The target is a nitrile hydratase beta subunit domain-containing protein from Saccharothrix.

Target sequence: MNELDERAPKPGAQPLWTEGEFANVMHLIAKEQAPRLFAIVEEYGEREDARVAGYGLAHPHHVDVNSVEGDFHLVSQSPERARQLFGISAGSRGVRTHLVWLTNLPEGDEGEG

Starting minibinder sequence: MPETPEEALERVEELASEYGEEFAEALKKIFEVLAEDGNVEPSEESIKQLVKYLFGNFVGKESDEELADEIAEAGKAYIELALQ

Predicted complex (target, then binder):
């Protein structure tokens, strides 16, 4: 009754990895090449309140940031530039803006599932 | 159509000044920072949405769509001229 796997020739095209090994390789490659996740957080008052202004992905040569309010997408050269832009944009609404890394900095700090 | 980066920023200030000096200053600073991002060219739409975000924060109401378009056009022109 076994008609597929036993009859299939396995020439020199046999994969270098098992499915499990290849799944691990794919995960490693994806994780290694993943952009870093960050948030831009507005501080109101002096450590009295905080709100996330946007979330971003840091790529090697640019970042993509989406605002929480205003529903806009910002492309910038770096996370610090994006933070600066949000800081200027806050005006009198927020006192300070902060760049908060959510992945890959510090090591093992985010909850991996 | 502005021919120099300075003319583009003056256009931004002309459009924005009626809504407050802080708003106009913030806009000019925003465009200066964006121009320093030499390898990234933001779309005019992204700039427009950012302008609307600033307007809401500084003025406390939604901007006119035409105003946001004109400021974004002037800001985009500044960035392009400064990068050239």
């Amino acid at each position: 009754m076994n008609e597929l796997d036993e009859r299939a020739p396995k020439p020199g095209a046999q994969p270098l990895w098992t499915e499990g090994e290849f799944a691990n390789v794919m995960h490693l490659i994806a994780k290694e090449q993943a952009p870093r996740l960050f948030a831009i957080v507005e501080e109101y008052g002096e450590r009295e309140d905080a709100r996330v202004a946007g979330y971003g992905l840091a790529h090697p040569h640019h970042v993509d940031v989406n605002s929480v309010e205003g529903d806009f997408h910002l492309v910038s050269q770096s996370p610090e530039r994006a933070r600066q832009l949000f800081g200027i944009s806050a005006g009198s609404r927020g006192v300070r803006t902060h760049l908060v890394w959510l992945t890959n900095l510090p090591e093992g700090d985010e909850g991996e599932g | 159509m502005p021919e120099t980066p300075e003319e583009a920023l003056e256009r931004v200030e002309e459009l924005a000044s009626e809504y407050g000096e802080e708003f106009a200053e913030a806009l000019k600073k925003i465009f200066e920072v964006l121009a320093e991002d030499g390898n990234v060219e933001p779309s005019e739409e992204s700039i427009k949405q950012l302008v609307k975000y600033l307007f809401g924060n500084f003025v406390g109401k939604e901007s006119d769509e035409e105003l946001a378009d004109e400021i974004a056009e002037a800001g985009k022109a500044y960035i392009e001229l400064a990068l050239q």

All structures and binding effects described here are inferred by computation, and none has been observed experimentally.

The starting design is the first template. In its loop between helices 2 and 3, D37 hydrogen-bonds to target S76 and the Q77 backbone and forms a salt bridge with R81, while V40 rests against target V75, S76 and Q77. Is D37Q/V40I positive, negative or null for predicted affinity?

Result: Positive, most likely, and this becomes the template. Q37 keeps both hydrogen bonds but gives up the salt bridge, and I40 meets the same three residues. The larger side chains may fit this patch more closely, though neither can be credited alone.

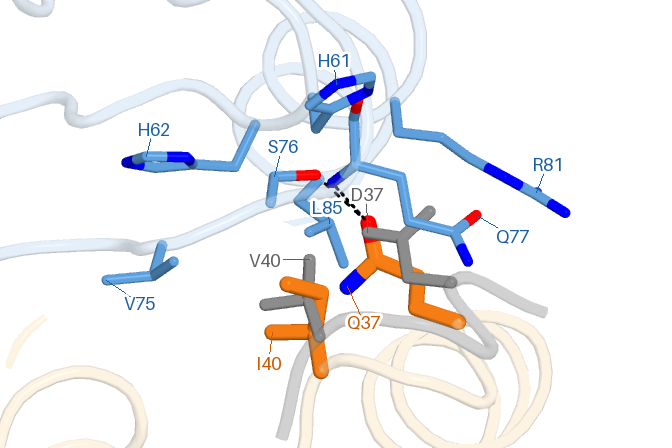
D37Q/V40I near target V75, S76, Q77 and R81, with old side chains gray, new ones orange and target residues blue. Throughout, dashed lines are the polar contacts of just the one model drawn; the text counts only contacts that most of the models share.

Binder K29, on helix 2, lies against I88 of the target's helix. Does K29Q leave predicted binding intact?

Result: No, it is expected to impair binding, so K29 stays. Q29 still touches I88, and the contacts do not explain the decline.

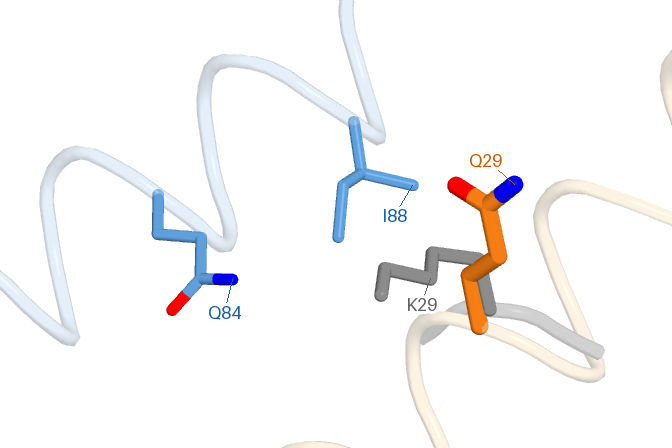
K29Q beside target Q84 and I88.

On binder helix 3, Q49 leans on target F72, and N57 touches target A90 and hydrogen-bonds to the S89 backbone. If I introduce Q49D/N57M, does predicted binding go down?

Result: Yes, it drops sharply, and the template stands. The binder can no longer be placed reliably. Methionine lacks asparagine's hydrogen-bonding amide, and aspartate brings a charge near an aromatic ring, so either could be responsible.

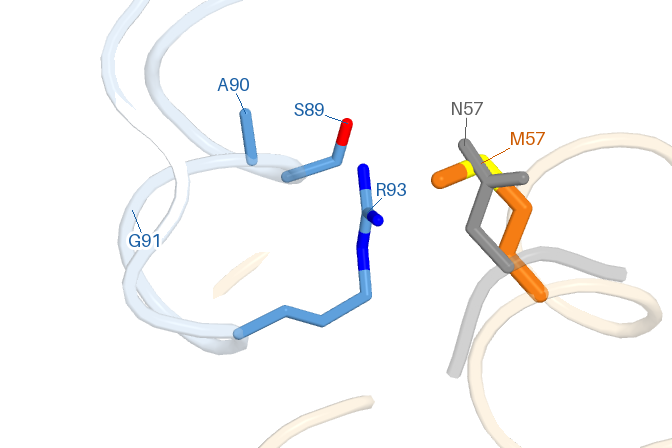
N57M near target S89, A90, G91 and R93.

Binder Q37 hydrogen-bonds to target S76 and the Q77 backbone. After Q37E, is the binder predicted to attach better than before?

Result: No, it attaches less well in the model, and Q37 is kept. E37 forms a salt bridge with target R81 and still touches Q77, but both hydrogen bonds disappear. With side chains so alike in shape, this suggests that an ion pair does not make up for the amide's bonding.

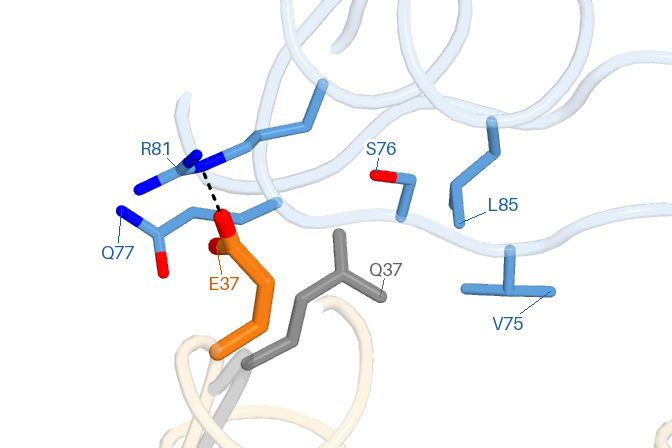
Q37E among target S76, Q77 and R81.

On binder helix 2, A26 grazes target I88 and K29 rests against it. How does A26D/K29M rate for predicted affinity?

Result: Strongly negative, most likely, and both changes are dropped. No dependable binding arrangement emerges. A carboxylate beside the nonpolar I88 is a plausible cause, but this step does not separate the two changes.

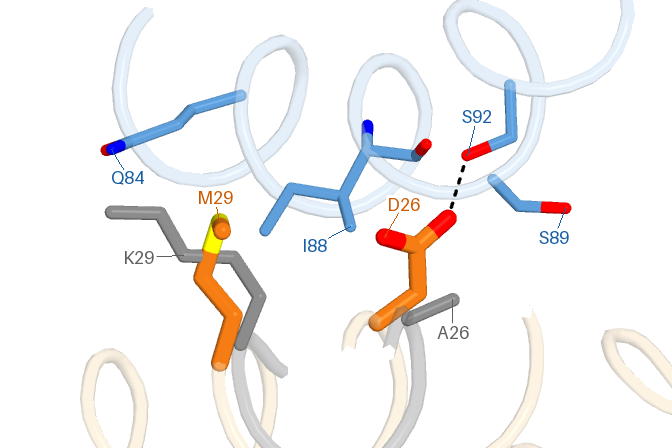
A26D/K29M near target Q84, I88 and S89.

Binder A26 and the loop residue N39 only brush target I88 and Q77, respectively, while Y53 on helix 3 contacts target E69, F72 and S89. Does predicted binding survive A26S/N39Q/Y53F?

Result: No, it is badly impaired, and the template stays. The changes look mild, yet the binder's position becomes uncertain. Losing the tyrosine hydroxyl or adding one near I88 might matter, but no contact identifies the cause.

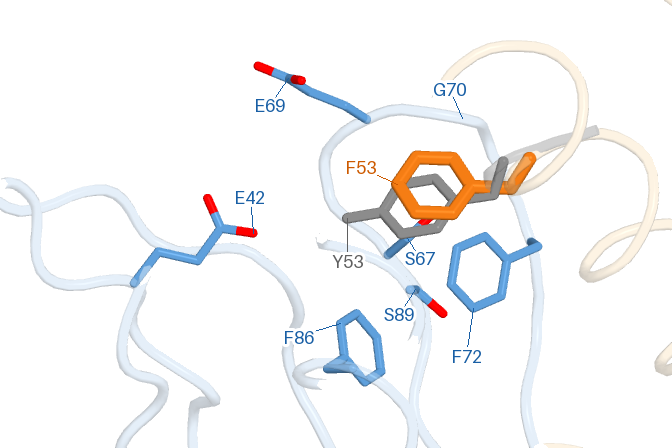
Y53F near target E69, F72 and S89.

Binder Q49 sits against F72, on a strand of the target. If I introduce Q49F, does predicted binding fall?

Result: Yes, steeply, so Q49 remains. Pairing two aromatic rings can be favorable, but here the model finds no convincing complex. The rigid ring may not fit where a flexible, polar side chain does.

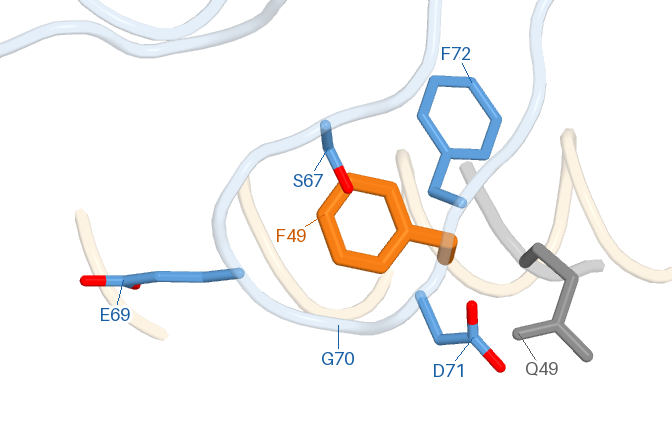
Q49F beside target E69, D71 and F72.

F58, on binder helix 3, covers target S89 and G91 where the target's helix ends. Is the binder expected to attach better after F58Q?

Result: No, it is predicted to attach far less well, and F58 is retained. Q58 hydrogen-bonds to the backbone of target I88 and S89, but the ring's packing is gone. Broad nonpolar cover seems to be worth more here than new polar bonds.

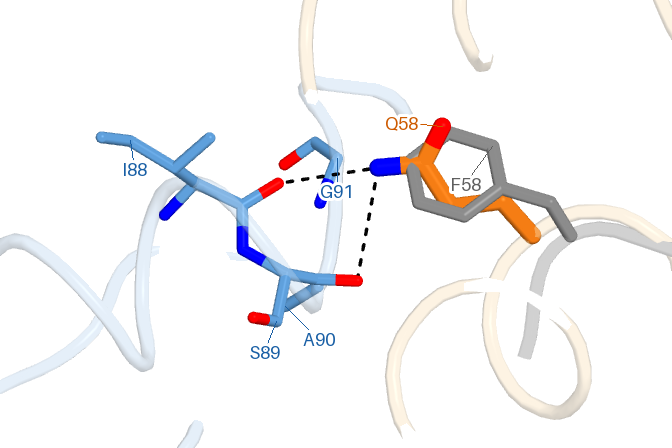
F58Q near target I88, S89 and G91.

The amide of binder Q37 bonds with target S76 and the Q77 backbone. Is Q37L positive, negative or null for predicted affinity?

Result: Very negative, most likely, and the template is unchanged. The binder has no well-defined placement. Leucine's side chain cannot form hydrogen bonds, so this reinforces the inference from Q37E that the amide helps anchor the loop.

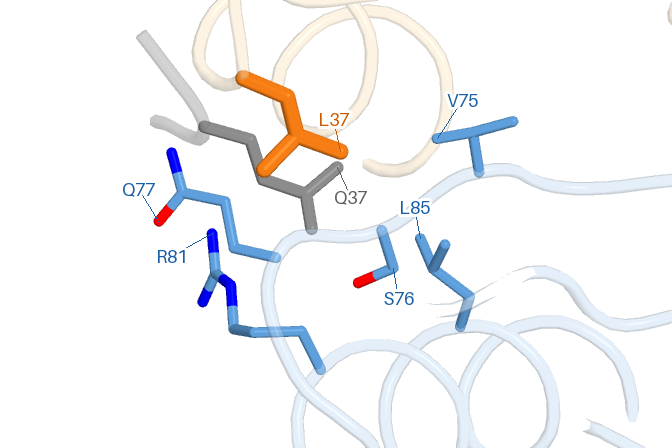
Q37L among target S76, Q77 and R81.

Binder V33, on helix 2, meets target Q84 and L85. On helix 3, S46 skims target H73 and L50 presses against F72. Does V33L/S46T/L50A leave predicted binding intact?

Result: No, it impairs it severely, and the set is discarded. The modelled complex is unreliable. Leucine could crowd the target's helix, and alanine could leave a gap beside F72, but their shares are unknown.

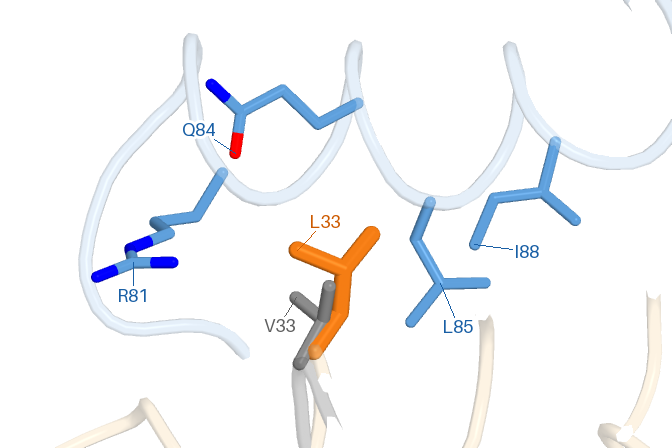
V33L facing target Q84, L85 and I88.

Binder V33 touches target Q84 and L85, Q37 bonds with target S76 and Q77, and Y53 contacts target E69, F72 and S89. If I introduce V33S/Q37L/Y53F, does predicted binding go down?

Result: Yes, a long way, and the template holds. No trustworthy arrangement is found. Q37L is already very damaging alone, so this step says little about the other two changes.

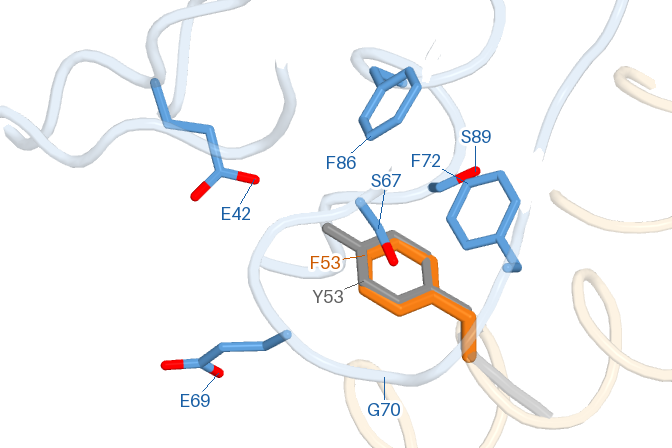
Y53F near target E69, F72 and S89, with the variant laid onto the earlier design's pose.

Binder I30, on helix 2, nestles against target L85 and I88. After I30T, is the binder predicted to attach better?

Result: No, about as before, and the template keeps I30. The smaller T30 reaches both residues only faintly. Threonine retains a branched shape, and neighboring binder residues may supply enough of the nonpolar contact.

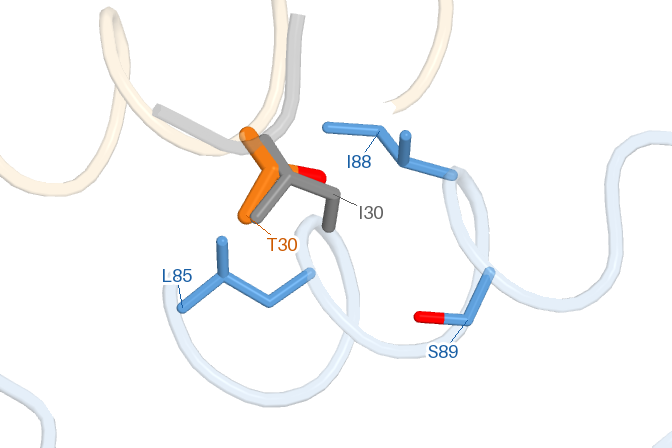
I30T beside target L85 and I88.

On binder helix 3, L54 touches target S89, and F58 lies over S89 and G91. How does L54Y/F58K rate for predicted affinity?

Result: Heavily negative, most likely, so neither change is adopted. The binder's location is left in doubt. Losing the F58 ring could be enough, as F58Q suggests, and a bulky tyrosine at 54 may add crowding.

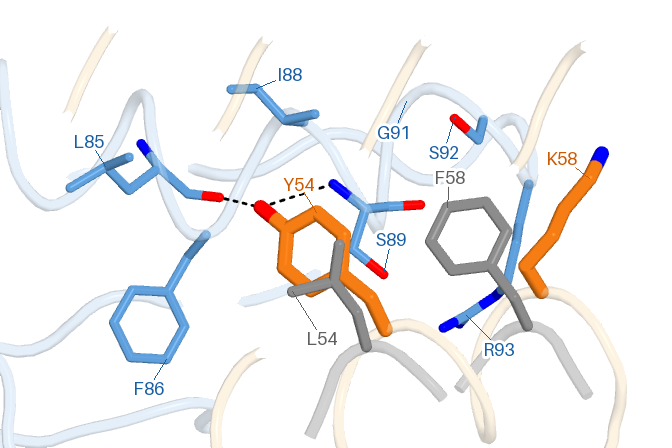
L54Y/F58K around target I88, S89 and G91.

Binder A26 makes only glancing contact with target I88. Is predicted binding preserved with A26M?

Result: No, it is greatly weakened, and A26 stays. M26 reaches target I88 and S89, and binder F58 picks up target S92. However, binder Q49 loses target F72, and Y53 and L54 both lose target S89. The long side chain appears to wedge helix 3 out of position.

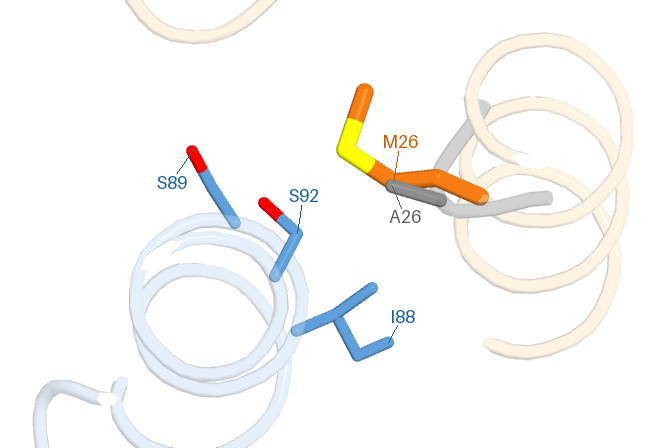
A26M near target I88, S89 and S92.

P42, in the binder loop before helix 3, has no lasting contact with the target. If I introduce P42Y, does predicted binding go down?

Result: No, it goes up, and this becomes the template. Y42 hydrogen-bonds to the backbone of target V75, and binder N39 gains a bond to the target H61 backbone, while Q49 slips away from target F72. An added attachment to the target's strand probably helps, and removing proline may also let the loop adjust.

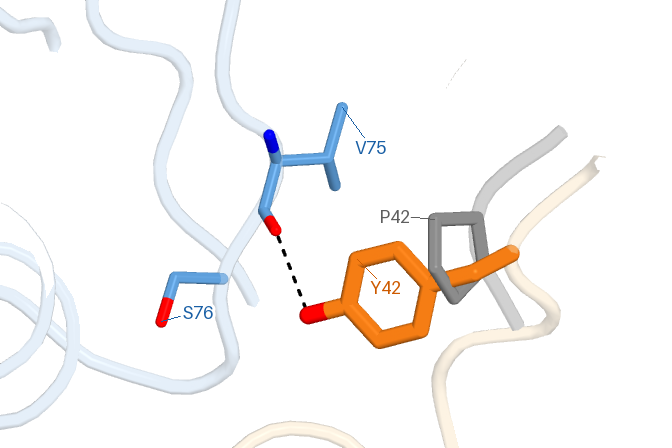
P42Y beside target V75 and S76.

Binder V33 contacts target Q84 and L85, L50 contacts target F72, and L54 contacts target S89. Is the binder expected to attach better after V33A/L50Y/L54F?

Result: No, far less well in the model, and the template stands. A33 keeps only L85, Y50 keeps F72 while adding packing and a backbone hydrogen bond with L85, and F54 still meets S89. Elsewhere, binder I30 loses target L85, Y53 loses target S89, and N57 loses its bond to the S89 backbone. The two new rings may prop the surfaces apart, though the smaller A33 could also contribute.

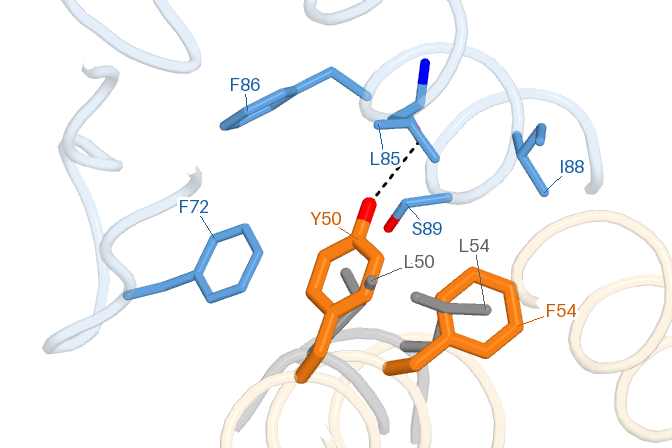
L50Y/L54F near target F72, L85 and S89.

Binder Q37 now touches target R81 as well as bonding with S76 and Q77, and Q49 just brushes target F72. Is Q37W/Q49N positive, negative or null for predicted affinity?

Result: Markedly negative, most likely, and both are set aside. W37 spreads over target L74 through Q77, R81 and L85, but without glutamine's hydrogen bonds. Binder N49 and S46 bond to the backbone of target D71 and H73, respectively, and Y53 gains contact with target E69. Meanwhile, binder V33 loses target Q84 and L85, and N39 loses its H61 bond. The extra contacts seem to displace more useful ones, although neither change is isolated.

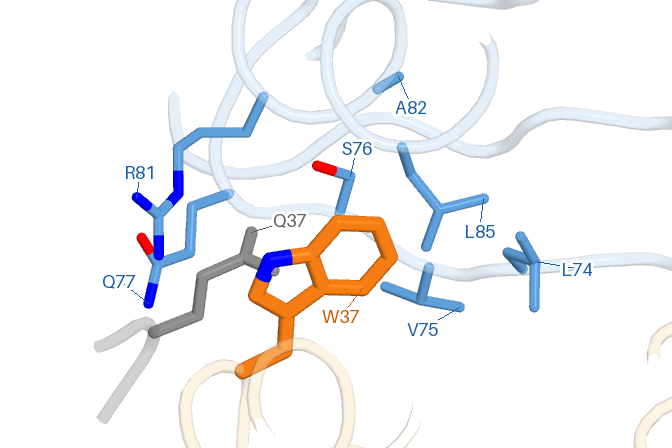
Q37W among target L74, S76, Q77, R81 and L85.

Binder K29 lies against target I88, N39 hydrogen-bonds to target Q77 and the H61 backbone, and L54 touches target S89. Does K29E/N39E/L54A leave predicted binding intact?

Result: Yes, and it improves it, so all three changes enter the template. E29 and A54 keep their partners, while E39 only skims Q77 and binder Q37 loses its S76 bond. In exchange, binder E22 forms a salt bridge with target R93, Q49 bonds to the target H73 backbone, and N57 gains contact with target A90. A smaller residue at 54 may let helix 3 settle, and the more negative charge may suit the target's arginines, but the gain belongs to the set.

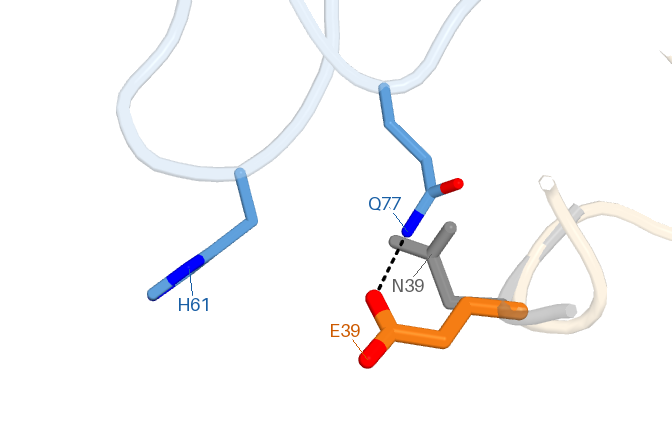
N39E near target H61 and Q77.

Binder N57 hydrogen-bonds to the backbone of target S89 and touches A90. If I introduce N57V, does predicted binding drop?

Result: Yes, it drops, and N57 is kept. V57 has only faint contact with target S89, A90 and R93. The E22 salt bridge, the Q49 backbone bond and the A54 contact with S89 also vanish. The asparagine amide probably pins helix 3 to the end of the target's helix, which neither valine nor methionine could do in the same way.

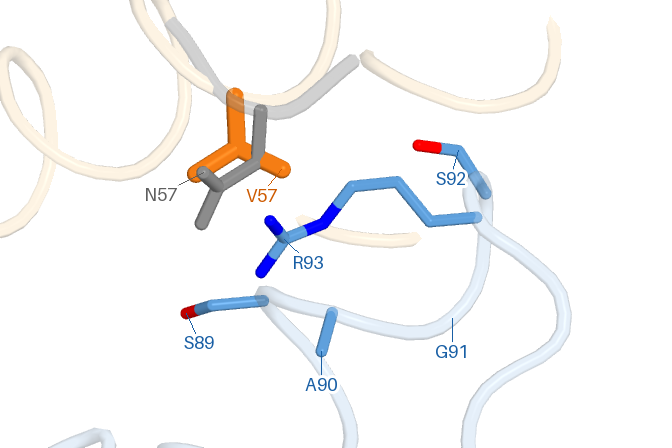
N57V near target S89, A90 and R93.

The best design overall carries K29E/D37Q/N39E/V40I/P42Y/L54A. It is predicted to bind far better than the starting design, and its interface is modelled with confidence.

Final sequence: MPETPEEALERVEELASEYGEEFAEALKEIFEVLAEQGEIEYSEESIKQLVKYAFGNFVGKESDEELADEIAEAGKAYIELALQ

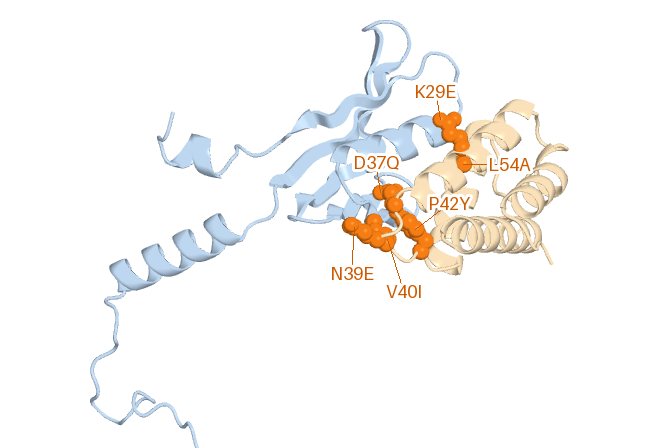
The whole final complex, with the target pale blue, the binder pale orange and side chains that differ from the start as orange spheres.

What does this target want from a binder? The predictions favor nonpolar cover for its helix and for F72, held in place by hydrogen bonds to its backbone. Binder I30, V33 and L34 surround target L85, L50 and Y53 meet target F72, and the F58 ring covers target S89 and G91. Of these, position 30 tolerates threonine, while 58 appears to need its nonpolar bulk.

The favored polar anchors are binder Q37 to the target Q77 backbone, Y42 to V75, Q49 to H73 and N57 to S89. Binder E22 and E36 add salt bridges to target R93 and R81. Alanine at 26 is preferred, while E29, E39, I40 and A54 are supported only in combination with other changes.

The predictions argue against a long side chain at binder position 26, phenylalanine at 49, and replacing the amides at 37 and 57 or the ring at 58. Less certainly, they also discourage aromatic bulk at 50 and 54. A new contact is a poor trade when it dislodges those already holding the binder in place.